The target is a Serratia membrane lipoprotein lipid attachment site-containing protein, or possibly one domain of it: MRKIILAIVATAIFSGCTTGQLENQKPIFSSHSNKSPEKYTKCLAPKWQDINSTASVIETENGFRITTQGLGALSMATIEPDGAGGSNVNVYAVSRGFNNLWERDAKGCL

The starting binder is an antibody Fv, with each chain numbered sequentially: VH: QVQLLESGAVLARPGTSVKISCKASGFTFTNYAFHWVKQRPGQGLEWIGGNDAYDGETMYDPKFQGRVTITADTSTSTVFMELSSLRSEDTAVYYCARGFSGVIDYWGQGTLVTVSS VL: DIQMTQSPSSLSASVGDRVTITCKASQDVGVDLSWYQQKPEKAPKSLIYYASFLMDGVPSRFSGSGSGTDYTLTISSLQPEDFATYYCLQTKFDSYTFGGGTKVEIK

The two are predicted to dock like this:
Amino acid sequence: MRKIILAIVATAIFSGCTTGQLENQKPIFSSHSNKSPEKYTKCLAPKWQDINSTASVIETENGFRITTQGLGALSMATIEPDGAGGSNVNVYAVSRGFNNLWERDAKGCL
Amino acid sequence: QVQLLESGAVLARPGTSVKISCKASGFTFTNYAFHWVKQRPGQGLEWIGGNDAYDGETMYDPKFQGRVTITADTSTSTVFMELSSLRSEDTAVYYCARGFSGVIDYWGQGTLVTVSS
Amino acid sequence: DIQMTQSPSSLSASVGDRVTITCKASQDVGVDLSWYQQKPEKAPKSLIYYASFLMDGVPSRFSGSGSGTDYTLTISSLQPEDFATYYCLQTKFDSYTFGGGTKVEIK
Repeated sequence: MRKIILAIVATAIFSGCTTGQLENQKPIFSSHSNKSPEKYTKCLAPKWQDINSTASVIETENGFRITTQGLGALSMATIEPDGAGGSNVNVYAVSRGFNNLWERDAKGCL
Repeated sequence: QVQLLESGAVLARPGTSVKISCKASGFTFTNYAFHWVKQRPGQGLEWIGGNDAYDGETMYDPKFQGRVTITADTSTSTVFMELSSLRSEDTAVYYCARGFSGVIDYWGQGTLVTVSS
Repeated sequence: DIQMTQSPSSLSASVGDRVTITCKASQDVGVDLSWYQQKPEKAPKSLIYYASFLMDGVPSRFSGSGSGTDYTLTISSLQPEDFATYYCLQTKFDSYTFGGGTKVEIK
């Protein structure tokens, strides 16, 4: 298996929040999962695609990142190895609070 | 497909209570939060509160605190609002609405509550 | 305790006009700002969420913009079916707040 997957992160060019600006905010959700980063991402990415079809997965040196886009970044998850076969999960979203689907789906995938 | 069907109009006396309902269909009830919104004749919209059917968490506008209770019955997919100690300024149309993540996307037809002396 | 101030409270415009309605929050509400249309004796209809995203089925002549405390609903070319009252709603905090409404009349 010699296929290298190159992921291109598209930066929002609209008046909305960038992925970098969103990542600088406090996470709306932080948790640990016993699932590997690959397994956790396989759970979460389709759920976020159901909310917003722009949800995309980027493999990084430190694990995985899922982002959704509108006029700017709407949500982002970082899914990184915990050093013991599980994952450290952080979720960021522009909207906060009551019945938050980004957070709810992240909890459901733990 | 999505439907929020509210209970019928109510005529009530001051000092009594009313409980109105909102029956949800066409979607998974426990994926959403439900809100109640008041509108007096000729006036604007006023948010009363909500119930997150996912985990039962509630929010209320402080102006209604102590007089309103919003509940959800997952077995019947029905949201209720009970308003006590009724007064003439409670005469209004009451809308239920479905929401998620700070978004309201569907509205009931409204329930007229009339408080007459 | 968040106050939402809509301007103007009412306006009259002709078919084809560009209409602009503003909503000002007393505190930063970020993207947690939505817009609703209500025709006489009807339930409200959701137009825009997260300040700028159109709800499904809403005509593209409607647009929303703004962030922080200042938000705008624009109707690029007013149609006869657009006469209604328009409300903003903030949803950032533990208590939601509607603006006072803007009545749009078509001449």

The site centers on a target loop running from Val94 to Asn99. The heavy chain surrounds target Phe98 and Asn99 and reaches Leu101 and Arg104 in the following helix. The light chain meets target Val94 and Ser95, along with Gly70 and Leu74. All structures and changes in binding described here are computed, and none has been confirmed by measurement. Each mutant is compared with the parent sequence, the best design up to that point.

Heavy-chain Asp52Tyr replaces a CDR-H2 residue that lies against target Phe98 and Asn99 and hydrogen-bonds to the latter. The mutant is predicted to bind worse. It cannot be placed reliably on the target, but a bulky ring probably cannot reproduce the short polar contact made by aspartate.

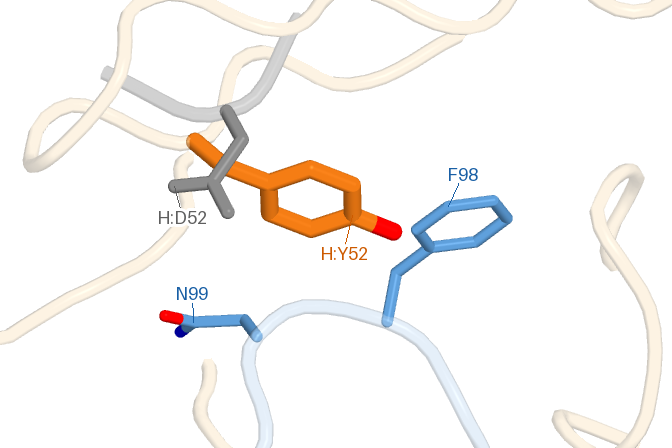
Heavy-chain Asp52Tyr is shown with target Phe98 and Asn99, with the old side chain gray, the new one orange and target residues blue. Here and below, any dashes link polar atoms that lie close in one sampled model; the description keeps to bonds found in a majority of the models.

Heavy-chain Val103Ile/light-chain Lys92Arg changes residues in CDR-H3 and CDR-L3, neither of which contacts the target consistently. Predicted binding is improved, and this becomes the parent sequence. Ile103 still makes no lasting contact, whereas Arg92 lies against target Arg96 despite their shared charge, and light-chain Tyr96 gains contact with target Phe98. Flat guanidinium groups can stack, which may explain the gain, although the replacements are not separated here.

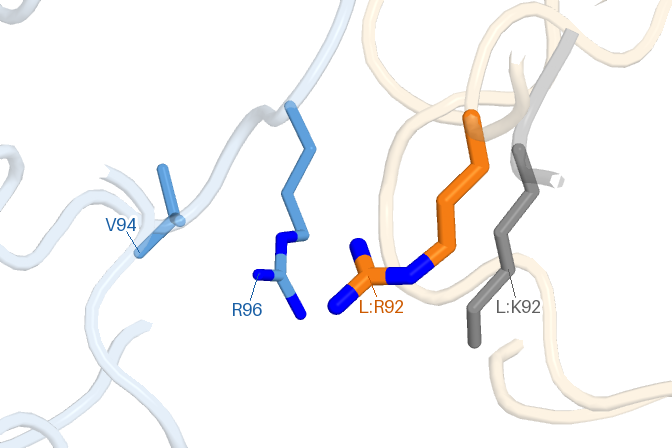
Light-chain Lys92Arg is shown with target Val94 and Arg96.

Heavy-chain Tyr32Ser/light-chain Thr91Ser shortens a CDR-H1 residue that grazes target Asn99 and a CDR-L3 residue that grazes target Arg96 to Phe98. Predicted binding is essentially unchanged, and the parent sequence is kept. Both serines remain marginal to the interface, and the loss of hydrogen bonds to the target Phe98 backbone elsewhere carries no evident net cost.

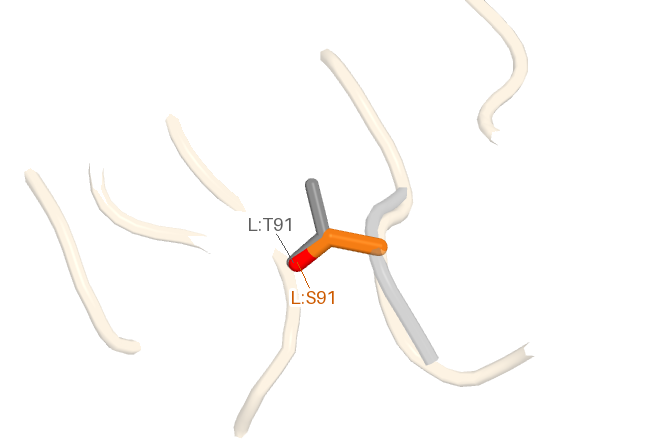
Light-chain Thr91Ser is shown with the old binder laid onto the new pose and no target residue near enough to draw.

Heavy-chain Tyr54Phe removes the hydroxyl from a CDR-H2 ring resting against target Arg104. The replacement is predicted to stabilize the complex and is carried forward. Phenylalanine keeps the contact, and heavy-chain Gly102 gains a backbone hydrogen bond with target Phe98. The ring probably supplies the useful interaction with arginine, while the hydroxyl may have been costly to desolvate.

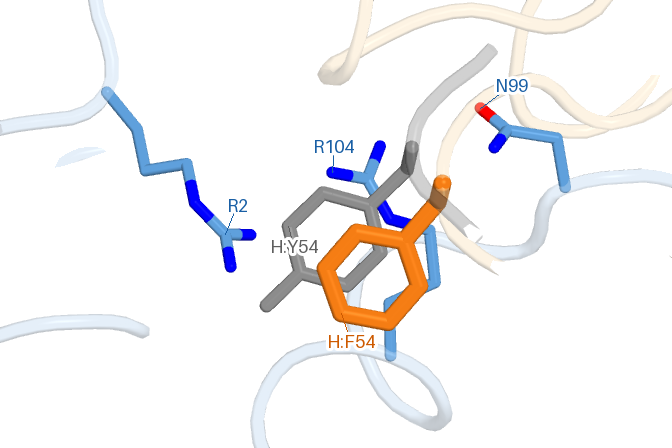
Heavy-chain Tyr54Phe is shown with target Arg2, Asn99 and Arg104.

In heavy-chain Ser101Asn/light-chain Val31Met, the original CDR-H3 serine hydrogen-bonds with target Ser95 and the backbone of Phe98, Asn99 and Leu101. The CDR-L1 valine touches target Val94 and Ser95. The mutant ranks higher and becomes the parent sequence. In a shifted pose, Asn101 gives up the Phe98 bond but packs against target Leu101, while Met31 stays on target Val94. The heavy-chain Ala33 backbone now bonds to target Asn99, and light-chain Tyr50 and Phe53 reach target Leu74 and Leu71, respectively. This added packing is a plausible source of the gain.

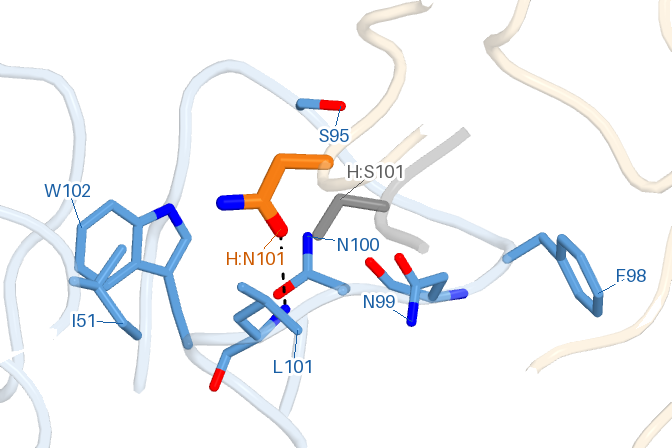
Heavy-chain Ser101Asn is shown with target Ile51, Ser95 and Phe98 through Trp102.

Heavy-chain Asn101Ser alone reverts the residue that hydrogen-bonds along the target loop and lies against target Leu101. It is predicted to impair binding. Serine recovers its earlier hydrogen bonds but loses the Leu101 packing, and the heavy-chain Ala33 bond to target Asn99 and light-chain Tyr50 contact with target Leu74 disappear. Asparagine therefore contributes in its own right, probably by filling the space better.

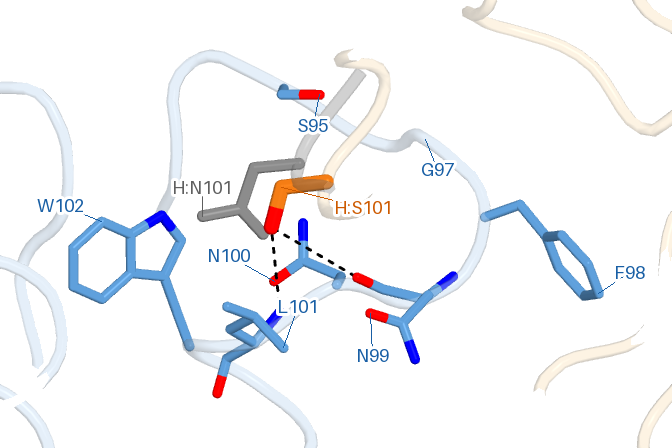
Heavy-chain Asn101Ser is shown with target Ser95 and Gly97 through Trp102.

Heavy-chain Tyr32Trp enlarges the ring that only brushes target Asn99. Predicted binding is sharply reduced. Tryptophan is just as peripheral, but the pose moves, and the heavy-chain Ala33 bond and the light-chain Tyr50 contact with target Leu74 are lost. Since serine was tolerated here in a paired mutant, the likely problem is excess bulk.

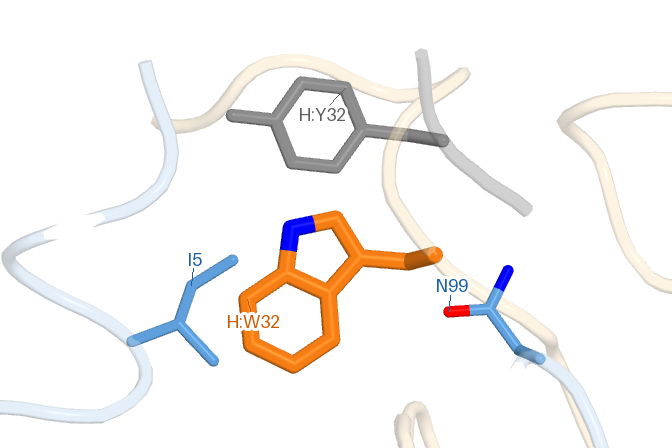
Heavy-chain Tyr32Trp is shown with target Ile5 and Asn99.

Light-chain Met31Val/Arg92Tyr replaces the methionine on target Val94 and the arginine beside target Arg96, which in this parent sequence also hydrogen-bonds to the Val94 backbone. The mutant is predicted to bind much worse. Valine and tyrosine keep the respective packing contacts, but that hydrogen bond is gone, the pose shifts, and light-chain Phe53 leaves target Leu74. Either replacement could be responsible.

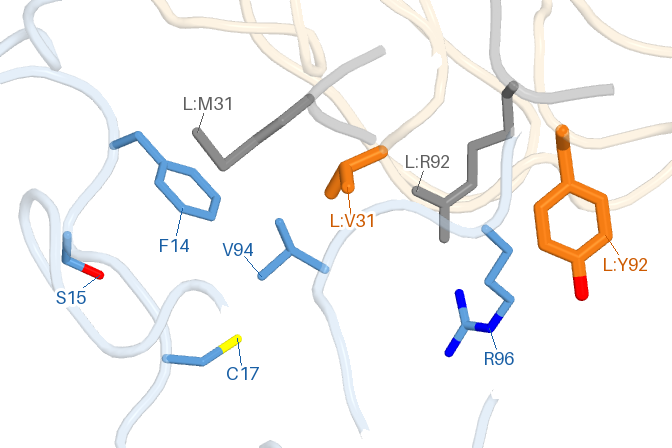
Light-chain Met31Val/Arg92Tyr is shown with target Phe14, Ser15, Cys17, Val94 and Arg96.

Heavy-chain Phe54Leu/Gly99Ser alters the ring against target Arg104 and a CDR-H3 glycine at the fringe of target Asn99. This mutant ranks lower. Both positions keep their partners, so the contacts do not explain the result. Leucine lacks an aromatic face for the arginine and serine may crowd CDR-H3, but the effects cannot be separated.

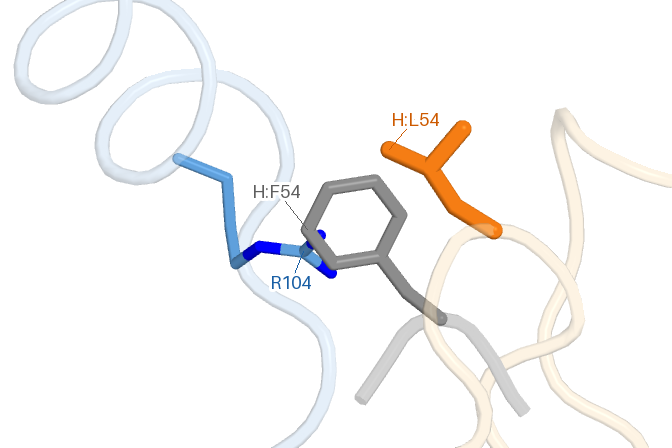
Heavy-chain Phe54Leu is shown with target Arg104.

Light-chain Asp94Asn neutralizes a CDR-L3 residue that makes no persistent target contact. Predicted binding stays about the same, and the replacement is not adopted. Asparagine also stays clear of the target, suggesting that this charge matters little.

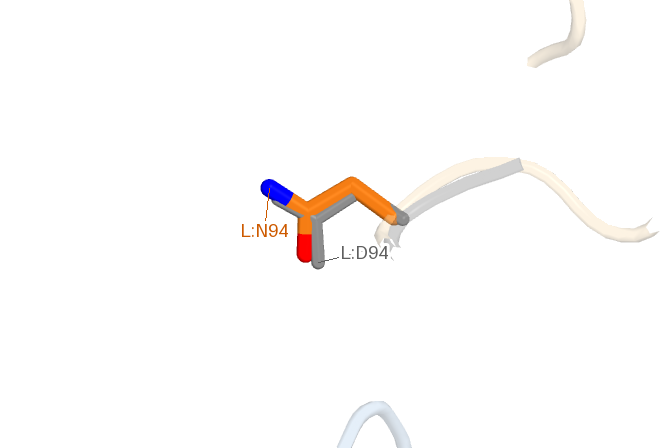
Light-chain Asp94Asn is shown with no target residue close enough to draw.

Light-chain Asp32Tyr replaces a CDR-L1 carboxylate that sits against target Ser95 and hydrogen-bonds to it and to the Arg96 backbone. The replacement is predicted to destabilize the complex severely. No dependable pose emerges, but a small hydrogen-bond acceptor probably fits this part of the loop in a way that a large ring cannot.

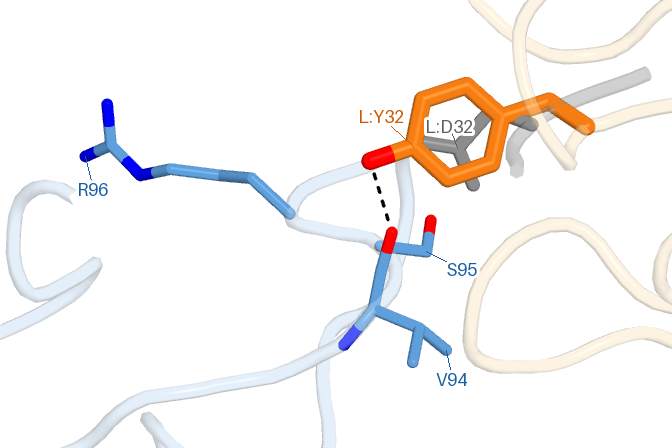
Light-chain Asp32Tyr is shown with target Val94, Ser95 and Arg96.

Heavy-chain Gly99Asn adds a side chain where glycine only skims target Asn99. Predicted binding is reduced. The new side chain makes little contact, and although heavy-chain Asn101 gains a bond to target Asn99, it loses the one to target Ser95. The heavy-chain Ala33 bond also disappears. Together with the earlier serine mutant, this suggests that CDR-H3 needs the small size or flexibility of glycine.

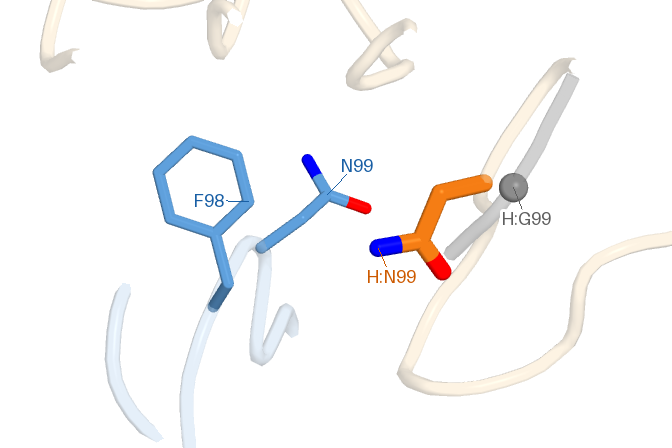
Heavy-chain Gly99Asn is shown with target Phe98 and Asn99.

Light-chain Ser52His/Arg92Lys changes a CDR-L2 serine that hydrogen-bonds to target Ser15 and the arginine that engages target Val94 and Arg96. The mutant ranks far lower. Histidine touches target Ser15 without bonding to it, and lysine makes no consistent contact. Both losses may contribute, and positive charge alone does not appear to reproduce the contacts of arginine.

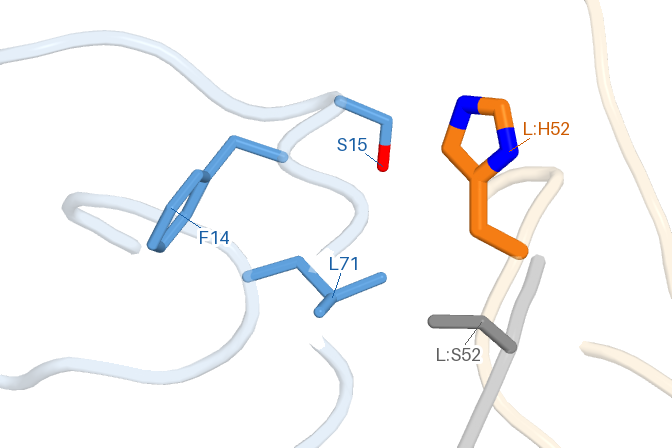
Light-chain Ser52His is shown with target Phe14, Ser15 and Leu71.

Light-chain Arg92Glu reverses the charge of the residue that lies against target Arg96 and bonds to the Val94 backbone. The replacement is predicted to impair binding. Glutamate only grazes target Arg96 and Gly97 and forms no salt bridge. As with lysine and tyrosine, the Val94 bond is absent, suggesting that the reach and hydrogen-bonding ability of arginine outweigh the repulsion.

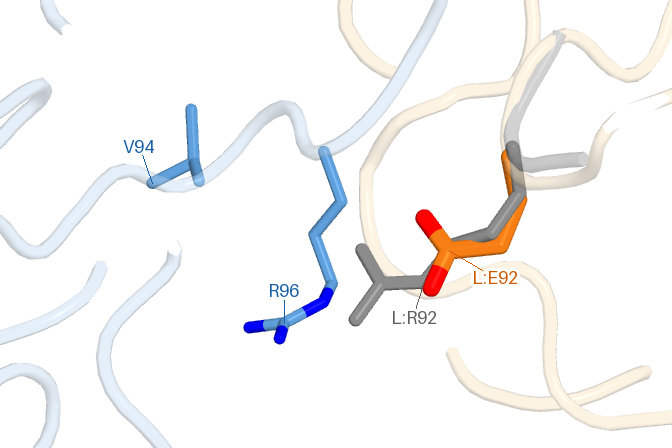
Light-chain Arg92Glu is shown with target Val94 and Arg96.

Light-chain Phe53Trp enlarges a CDR-L2 ring in contact with target Leu71 and Leu74. The mutant is predicted to bind better and becomes the parent sequence. Tryptophan keeps both leucines and extends to target Gly70, probably covering more of this nonpolar patch. Elsewhere, light-chain Met31 reaches target Gly16, and heavy-chain Asn31 hydrogen-bonds to target Arg104.

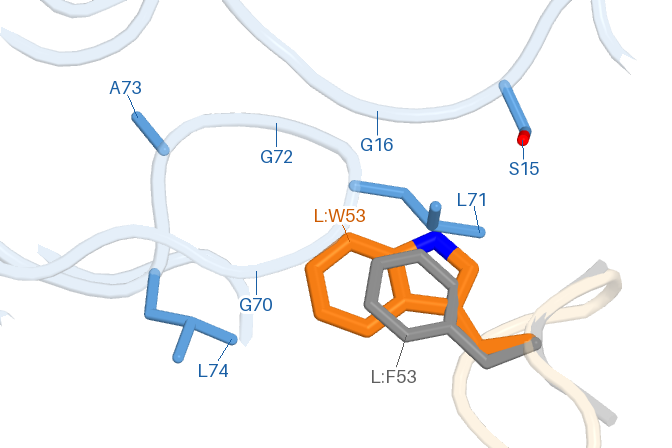
Light-chain Phe53Trp is shown with target Ser15, Gly16 and Gly70 through Leu74.

Heavy-chain Asn101Ser, now in the tryptophan-containing parent sequence, again changes the residue that bonds along the target loop and rests on target Leu101. Predicted binding is greatly reduced. Serine forms additional hydrogen bonds to the target backbone but loses the Leu101 packing, and the heavy-chain Ala33 bond and light-chain Met31 contact with target Gly16 are lost too. Fit appears to matter more here than added hydrogen bonds.

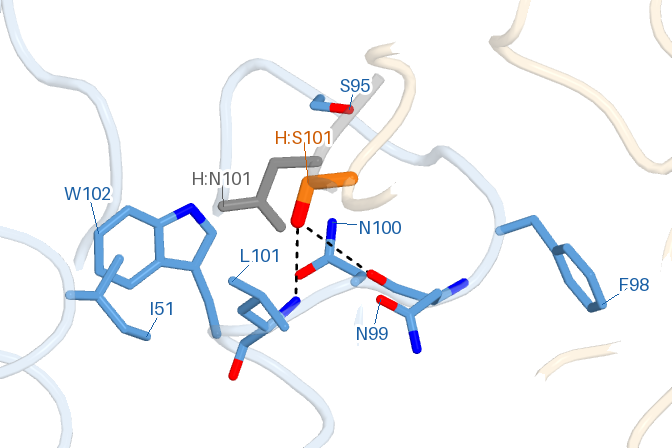
Heavy-chain Asn101Ser is shown with target Ile51, Ser95 and Phe98 through Trp102.

Heavy-chain Phe100Arg/Asn101Ser changes adjacent CDR-H3 residues that both lie against target Leu101. The mutant is predicted to bind far worse. Arg100 keeps that contact, while Ser101 again loses it. A charged side chain may suit leucine poorly, but the serine alone already causes a large predicted loss, so the effect of arginine is unresolved.

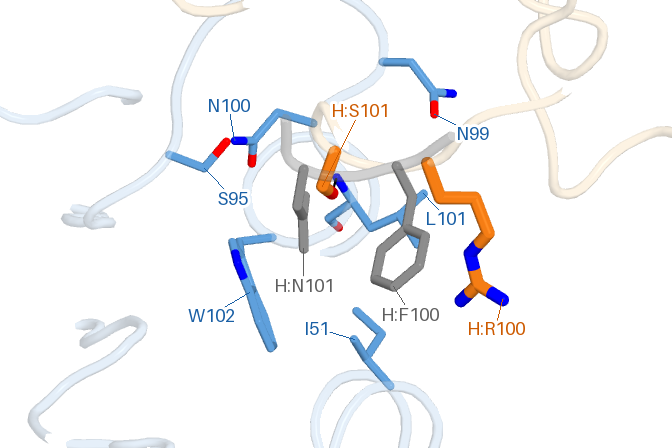
Heavy-chain Phe100Arg/Asn101Ser is shown with target Ile51, Ser95 and Asn99 through Trp102.

The best design overall carries heavy-chain Tyr54Phe/Ser101Asn/Val103Ile and light-chain Val31Met/Phe53Trp/Lys92Arg. It is predicted to bind far better than the starting Fv, with moderate confidence in the modelled interface. Its sequence is: VH: QVQLLESGAVLARPGTSVKISCKASGFTFTNYAFHWVKQRPGQGLEWIGGNDAFDGETMYDPKFQGRVTITADTSTSTVFMELSSLRSEDTAVYYCARGFNGIIDYWGQGTLVTVSS VL: DIQMTQSPSSLSASVGDRVTITCKASQDVGMDLSWYQQKPEKAPKSLIYYASWLMDGVPSRFSGSGSGTDYTLTISSLQPEDFATYYCLQTRFDSYTFGGGTKVEIK

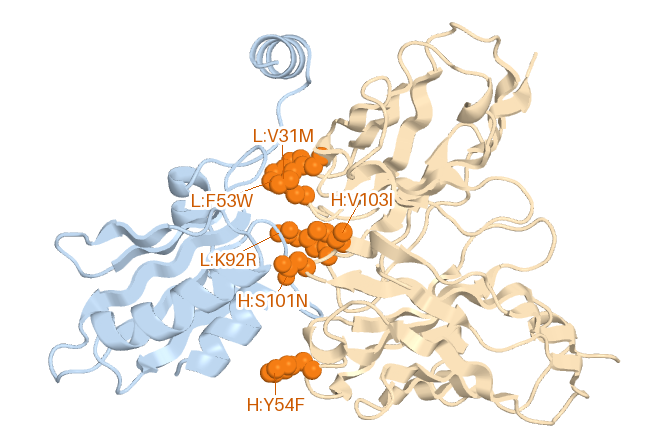
The final complex is shown with the target pale blue, the binder pale orange and the side chains that differ from the start as orange spheres.

The predictions favor compact polar side chains along the central target loop: light-chain Asp32 at target Ser95 and Arg96, heavy-chain Asp52 at target Asn99, and heavy-chain Asn101, which combines hydrogen bonding with packing against target Leu101. Heavy-chain Ala33, His35, Glu57 and Met59 surround target Phe98 but were not varied. On the flanks, the predictions favor aromatic rings, with heavy-chain Phe54 against target Arg104 and light-chain Trp53 over target Gly70, Leu71 and Leu74. Arginine is preferred at light-chain 92 beside target Arg96, although its bond to target Val94 is not seen in the final model. Heavy-chain Phe100 and Ile103 and light-chain Met31 and Ser52 are retained without individual tests.

The predictions argue against tyrosine in place of either interface aspartate, tryptophan at heavy-chain 32, a side chain at heavy-chain 99, serine at heavy-chain 101, and glutamate at light-chain 92, despite its complementary charge.